The target was a bacterial sulfur carrier protein.

Target sequence: MKLRINGEIREFENNLTNVSELLSALKINSRFVAVELNGKVIYKEDFDKTLIKEGDKVEVVSFVGGG

Starting nanobody binder, numbered sequentially along its chain: QVQLQESGGGLVQAGGSLRLSCAASGRTDSLYIVGWFRQAPGKEREFVAAILLSIGDTYDADSVKGRFAISRDNAKNTVYLQMNSLKPEDTAVYYCAAIDKSLRTGITVPFFYWGQGTQVTVSS

This is the structural model for those sequences.
């Protein structure tokens, strides 16, 4: 599966189903994260039910206290 | 250029409540996330809470969950931290901080703008 992540095309060995699976594949284990999918900001409570597809454009911001 | 100004700090008894305000001024149209940090004497600065300005999602540190609530006033470029059930351990300087959308340089993004801080002192 190919996605555009923060402006860069990334290829994943497995097909990812939803935003939560994408965050795991990016090795983001912090709950302090914001996601936009194709220009739409996604509520964090919807990450596991927001589907993704080949060629989707995703913006991910992980923010952590203390830097 | 964004300036953040905290207000609402002070002395309060344990169990009490206090509301902090963070007013943003300058070129605020690209602010993405606003948050609160705190630093007690002799300790490292720690994250308290944040709000995603676009949709209002909120994030709380475990140490304050259920006691503190972050919110915003869309019309005033102002973010609030409502602090309830205060404990002496909450004594610290509280800083407002912000992430600017135009300054994102990767997936992990630091808070770039910082206020001067407001003192909160919780007496037992």

Nothing here was measured experimentally, and all structures and binding effects are computational predictions.

Given Ile55Leu + Asp57Glu + Thr58Pro in CDR2, the starting binder was predicted to bind the target less well. Leu55 still lay against target Val41 and Tyr43, and Pro58 kept the backbone hydrogen bond to target Lys44. Glu57 preserved the aspartate's contacts with target Tyr43 and Lys44, but its longer side chain brought a negative charge near target Glu45. Repulsion was one plausible cost, although this mutant did not separate the three substitutions.

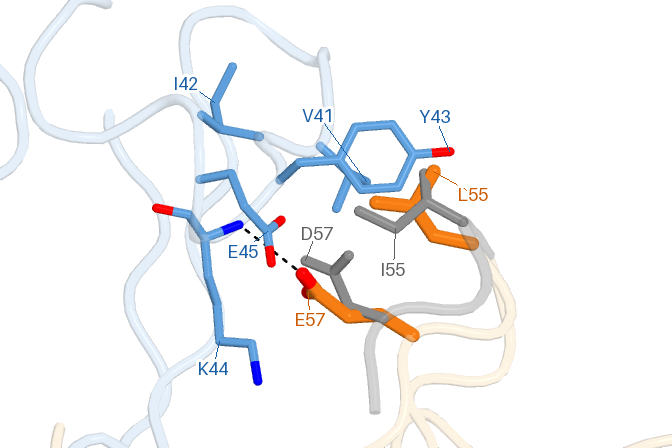
Asp57Glu and Ile55Leu beside target Val41 to Glu45, with old side chains in gray, new ones in orange and target residues in blue. These views use one predicted model apiece and draw its polar contacts as dashes; the description keeps to bonds found in a majority of the models.

Ala50Tyr + Ile55Val + Thr58Phe gave what was expected to be a far worse binder than the starting design. Ala50 had only grazed target Phe63, while Ile55 had covered target Val41 and Tyr43. No reliable complex emerged, so crowding by the two new rings and reduced coverage by valine remained conjectures.

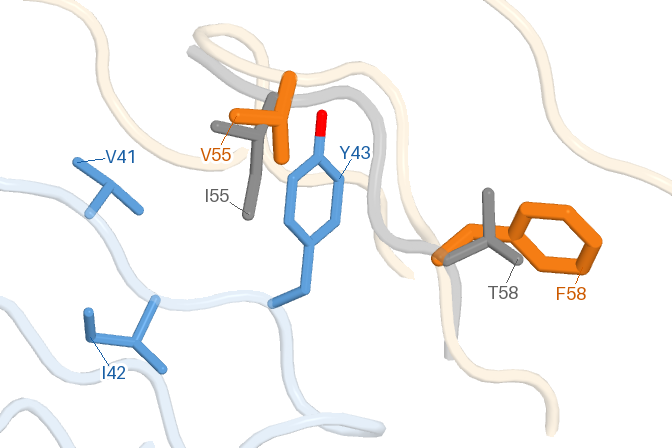
Ile55Val and Thr58Phe superimposed on the earlier pose, near target Val41, Ile42 and Tyr43.

For the binder carrying Tyr59Phe + Gly106Val + Val109Asp, modelled association was less favorable than for the starting design. Phe59 retained the ring contacts with target Phe32, Lys44 and Phe63 but, lacking a hydroxyl, lost the hydrogen bond to the backbone of target Val33. In CDR3, Val109 had rested on target Val61 and paired its backbone with target Ser62, whereas neither Asp109 nor Val106 held a steady contact. A carboxylate is costly to strip of water and probably suited this nonpolar site poorly.

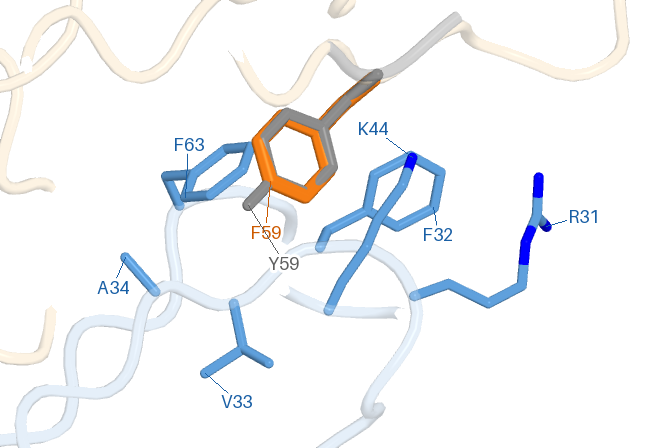
Tyr59Phe among target Phe32, Val33, Lys44 and Phe63.

The Ser54Gln mutant was compared with the starting design, and its predicted binding was better. Serine at this CDR2 position had scarcely reached target Val41. The longer glutamine settled against it, as did binder Leu52, suggesting that fuller coverage of the valine supplied the gain. This mutant became the current lead.

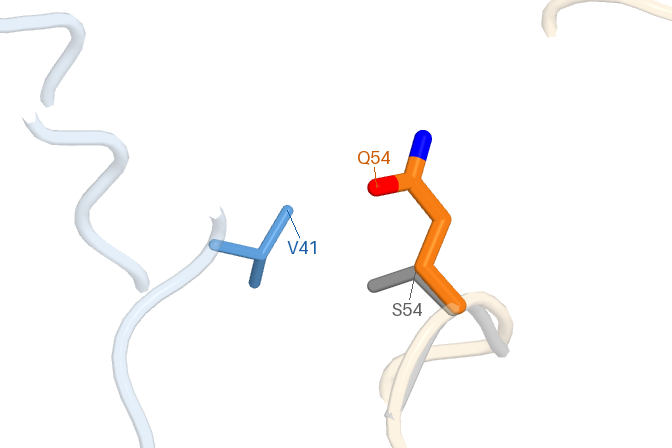
Ser54Gln next to target Val41.

In the modelled complex, Tyr32Leu + Lys101Val + Phe111Ser greatly reduced affinity relative to the current lead. Tyr32 in CDR1 had touched target Ala34 and Val61 and hydrogen-bonded to target Glu36. In CDR3, Lys101 had formed a salt bridge with that same glutamate, and Phe111 had met target Phe63. The mutant could not be placed with confidence, perhaps because it removed two partners of the acid and an aromatic contact at once.

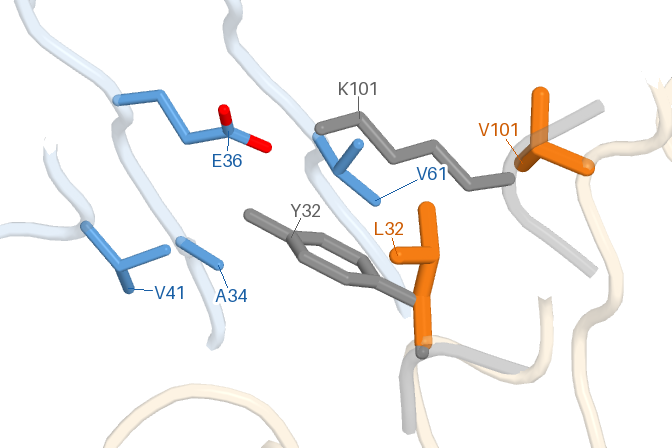
Tyr32Leu and Lys101Val overlaid on the earlier pose, with target Ala34, Glu36, Val41 and Val61.

The CDR3 change Arg104Lys + Ile107Ala + Phe111Lys severely hurt computed binding and left no dependable pose. In the current lead, Arg104 paired with target Glu59, while Ile107 leaned on target Val60 and bonded backbone to backbone with target Ser62. Lysine conserved the charge at 104, but alanine removed most of a hydrophobic side chain, and Lys111 offered target Phe63 a charge in place of a ring. Any of these could have contributed.

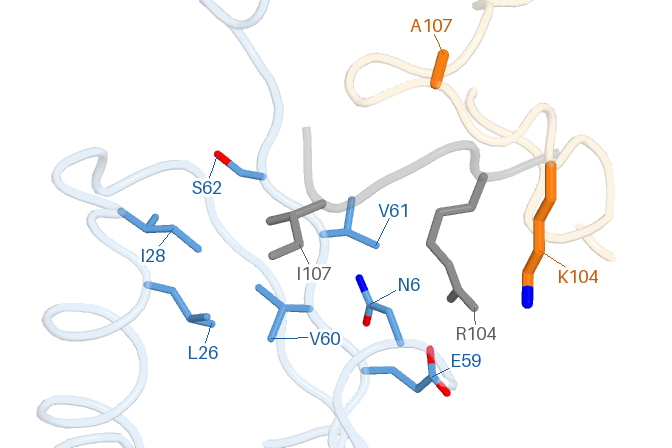
Ile107Ala and Arg104Lys mapped onto the earlier pose, near target Ile28 and Glu59 to Ser62.

With Gln54Phe + Asp57Gln + Thr58Glu, the binder was expected to bind more weakly than the current lead. Phe54 still covered target Val41, and Gln57 and Glu58 maintained the hydrogen bonds to target Lys44. However, residue 57 lost contact with target Tyr43, and binder Tyr59 no longer rested on the lysine. Looser packing around intact hydrogen bonds may have explained the decline.

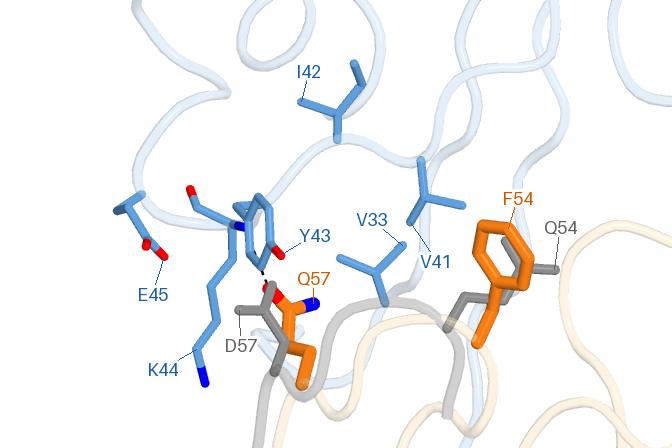
Asp57Gln and Gln54Phe with target Val33 and Val41 to Glu45.

Ile55Leu alone yielded a far worse binder than the current lead, according to the prediction. Isoleucine had fitted against target Val41 and Tyr43, whereas the leucine mutant had no convincing bound arrangement. The two residues share their size and nonpolar character but branch at different carbons, so shape appeared to matter here.

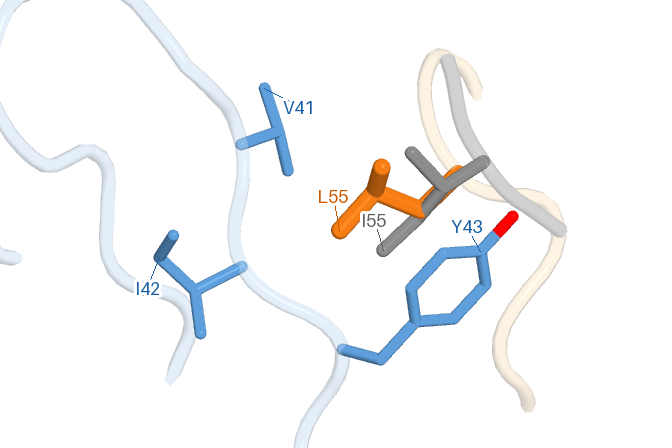
Ile55Leu placed on the earlier pose, beside target Val41, Ile42 and Tyr43.

For the binder carrying Asp57Phe, predicted association was strongly disfavored relative to the current lead. The ring still touched target Tyr43 and Lys44 but could not reproduce the aspartate's hydrogen bond to the lysine backbone. Binder Thr58 also lost its bond to that lysine, and binder Gln54 left target Val41. The small polar side chain had apparently helped hold this stretch of CDR2 in register.

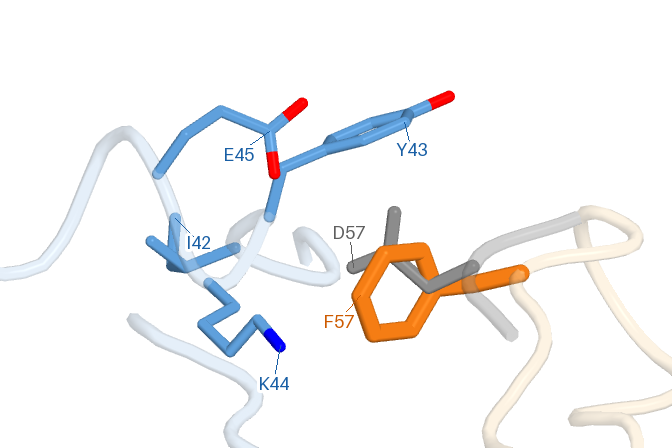
Asp57Phe alongside target Ile42, Tyr43, Lys44 and Glu45.

When the Tyr32His mutant was set against the current lead, its computed binding was worse. Histidine kept the contact with target Val61 but gave up target Ala34 and the hydrogen bond to target Glu36. Binder Leu52 also parted from target Val41, although binder Arg104 gained a contact with target Val61. The smaller, more polar ring probably could not span the surface that tyrosine had covered.

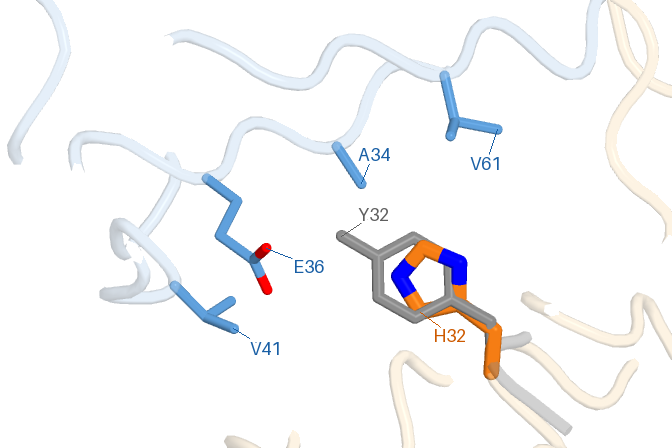
Tyr32His facing target Ala34, Glu36, Val41 and Val61.

Gln54Leu + Asp57Ser + Tyr59Arg lowered predicted affinity sharply from that of the current lead, and no trustworthy complex was obtained. Serine shortened the side chain that had bonded to the backbone of target Lys44. Arginine replaced a ring lodged among target Phe32, Lys44 and Phe63 with a positive charge, plausibly a poor match so near a lysine. The individual effects were unresolved.

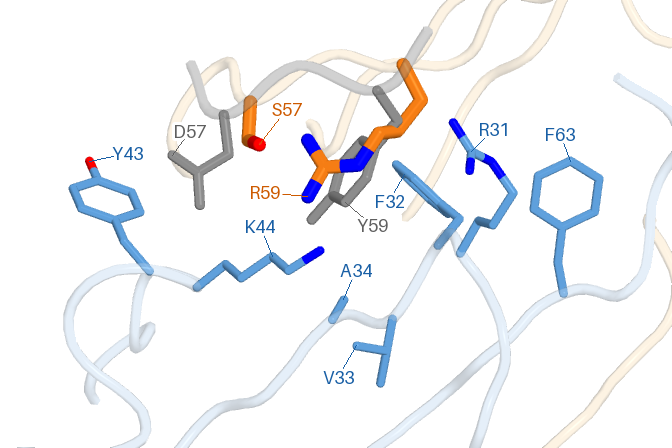
Tyr59Arg and Asp57Ser with target Arg31, Phe32, Tyr43, Lys44 and Phe63.

The Tyr59Trp + Gly106Gln + Thr108Glu change helped modelled binding. Tryptophan kept the contacts with target Phe32, Lys44 and Phe63, and hydrogen-bonded to the target backbone at Arg31 instead of Val33. Gln106 gained a backbone hydrogen bond to target Asn6, while Glu108, like the threonine before it, only brushed target Ser62. Binder Arg104 switched its salt bridge from target Glu59 to Glu36, which lost its bond to binder Tyr32. The broader ring and the added CDR3 bond were both plausible sources of the gain, but neither was isolated. All three substitutions joined Ser54Gln in the current lead.

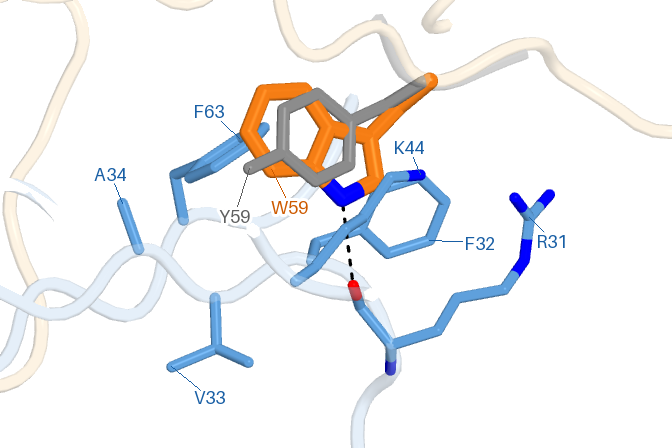
Tyr59Trp amid target Arg31, Phe32, Val33, Lys44 and Phe63.

Given Tyr32Phe + Ile55Leu + Trp59Tyr, this new lead was predicted to bind far less well, with its position on the target uncertain. The mutant removed the hydroxyl from the ring lying on target Ala34 and Val61, and withdrew the indole that bonded to target Arg31. Ile55Leu, already damaging alone, was a reasonable suspect, though the other two may have added to the loss.

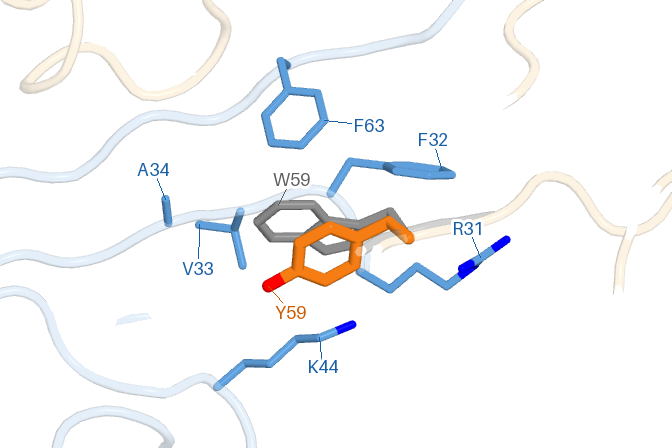
Trp59Tyr superimposed on the earlier pose, among target Arg31, Phe32, Lys44 and Phe63.

Gln54Ala + Thr105Gly + Phe112Asn was expected to make a worse binder than the current lead. Gly105 gained backbone hydrogen bonds to target Asn6 and Val60, and binder Gln106 added others to target Val60 and Ser62. Yet Ala54 hardly reached target Val41, and binder Tyr32 and Arg104 both lost packing. Residue 112 had no stable target contact in either form. The extra bonds seemingly failed to offset the lost side-chain contacts or the flexibility of glycine.

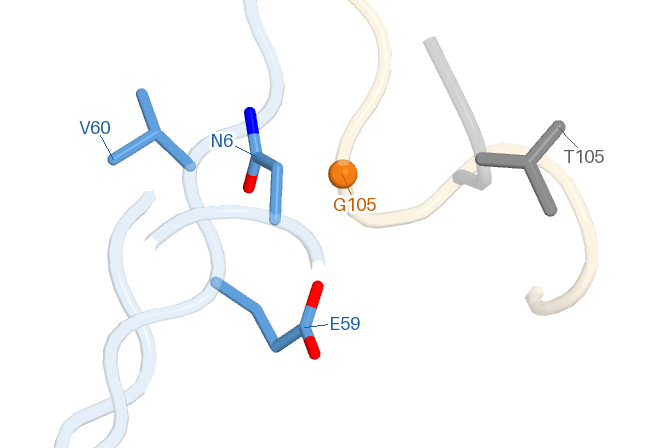
Thr105Gly near target Asn6, Glu59 and Val60, with the old binder laid onto the new pose.

For the binder carrying Thr58Pro, computed association was on par with the current lead, which was retained. Residue 58 bonded to target Lys44 through its backbone, and proline preserved that link, presumably through its carbonyl. Elsewhere, hydrogen bonds to target Glu36 and Tyr43 appeared, while the one to target Asn6 disappeared.

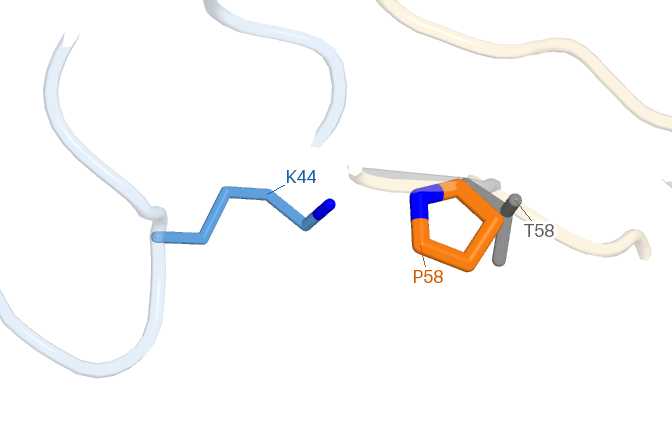
Thr58Pro beside target Lys44.

The Tyr32Leu + Arg104Ser + Val109Ile mutant was weighed against the current lead, and its predicted binding was about equal. Leu32 touched target Val61 but not Ala34, and Ser104 gave up all of the arginine's contacts, including the salt bridge to target Glu36. Ile109 kept the packing on target Val61 and the backbone pairing with target Ser62. Either the lost contacts mattered little or the larger isoleucine compensated for them. The substitutions were not carried forward.

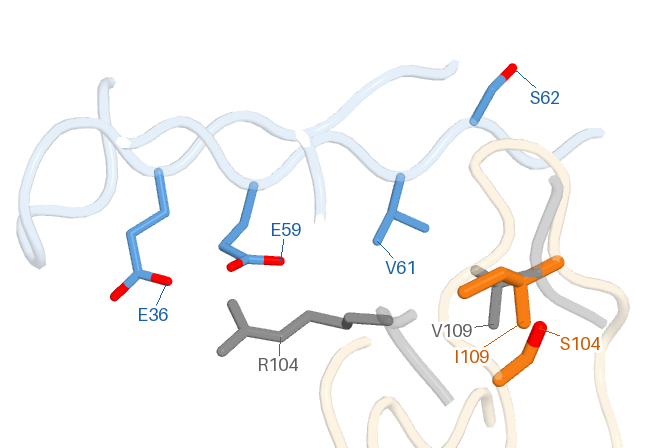
Val109Ile and Arg104Ser with target Glu36, Glu59, Val61 and Ser62.

Ile55Leu, now made alone in the tryptophan-bearing lead, greatly reduced modelled affinity. This time leucine could be seen against target Val41 and Tyr43, the same partners as isoleucine, and binder Phe47 and Ile107 even gained contacts. The contacts therefore did not explain the penalty.

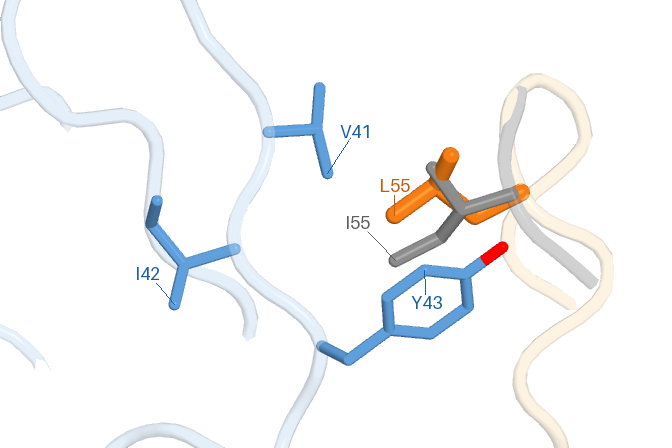
Ile55Leu against target Val41, Ile42 and Tyr43.

The Tyr32Arg + Asp57Pro + Ile99Met change badly hurt predicted binding relative to the current lead and gave no credible pose. Arginine brought charge to a position facing target Ala34 and Val61, proline removed the side-chain hydrogen bond to target Lys44, and flexible methionine replaced the CDR3 isoleucine on target Phe63. With all three loops disturbed, no single cause could be assigned.

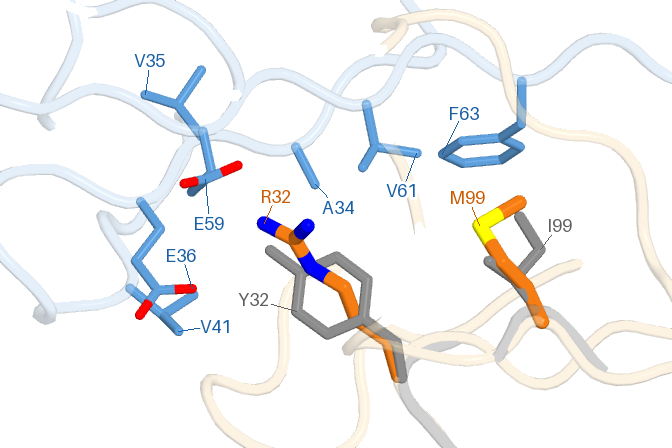
Tyr32Arg and Ile99Met overlaid on the earlier pose, near target Ala34, Glu36, Val61 and Phe63.

With Ile33Phe + Ile55Val + Ile107Val, the binder was expected to bind far more weakly than the current lead. In CDR1, Phe33 kept target Phe63 and extended onto target Ala34 and Val61, while both new valines retained their predecessors' contacts. However, binder Val109 came off target Val61, and the links from binder Asp62 to target Arg31 and binder Gln106 to target Asn6 were lost. The larger ring may have displaced CDR3, and shortening residue 55 may also have been costly.

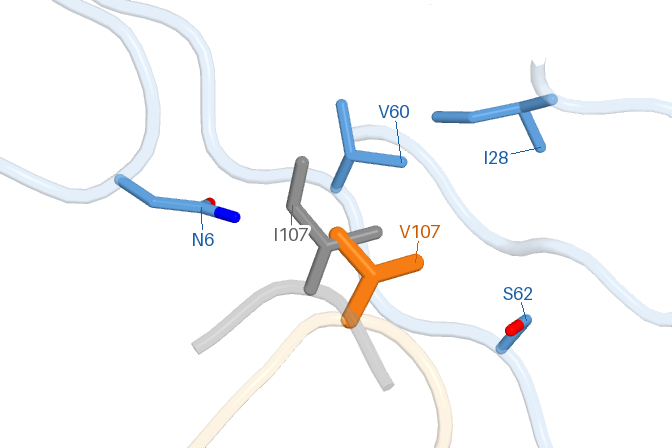
Ile107Val with target Asn6, Ile28, Val60 and Ser62.

The best design overall carried Ser54Gln + Tyr59Trp + Gly106Gln + Thr108Glu. Its interface was modelled with confidence, and it was predicted to bind better than the starting nanobody.

Final sequence: QVQLQESGGGLVQAGGSLRLSCAASGRTDSLYIVGWFRQAPGKEREFVAAILLQIGDTWDADSVKGRFAISRDNAKNTVYLQMNSLKPEDTAVYYCAAIDKSLRTQIEVPFFYWGQGTQVTVSS

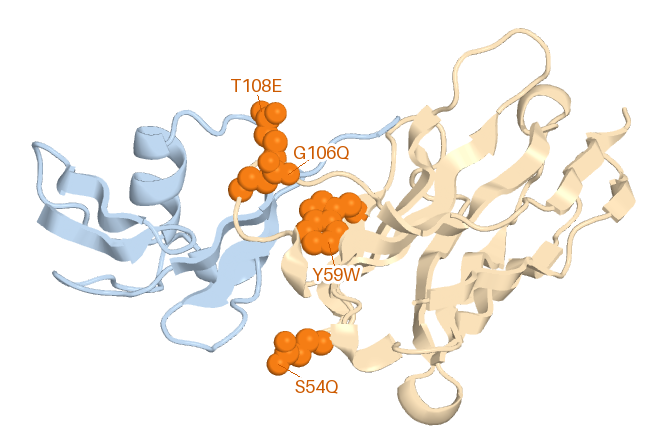
The final complex, with the target in pale blue, the binder in pale orange and side chains that differ from the start as orange spheres.

The predictions favored a binder that covered target Phe32, Val61 and Phe63 with nonpolar side chains, supplied here by Tyr32, Ile33, Phe47, Ala50, Trp59, Ile99, Val109 and Phe111. At binder position 59 they pointed to an aromatic ring able to donate a hydrogen bond, with tryptophan preferred in the company of Gln106 and Glu108. Along target Val41 to Lys44, they favored the reach of glutamine at binder position 54, the shape of isoleucine at 55 and a short hydrogen-bond acceptor, aspartate, at 57. The preferred CDR3 paired its backbone with target Ser62 through residues 107 and 109, with a branched hydrophobic side chain at each.

The models left room for proline at binder position 58 and for Leu32, Ser104 and Ile109 together. They argued most directly against leucine at 55, phenylalanine at 57 and histidine at 32. Less certainly, because the evidence came from combined substitutions, they also disfavored glutamate at 57 near target Glu45, and charged or small polar residues in place of the hydrophobic contacts at binder positions 59, 109 and 111.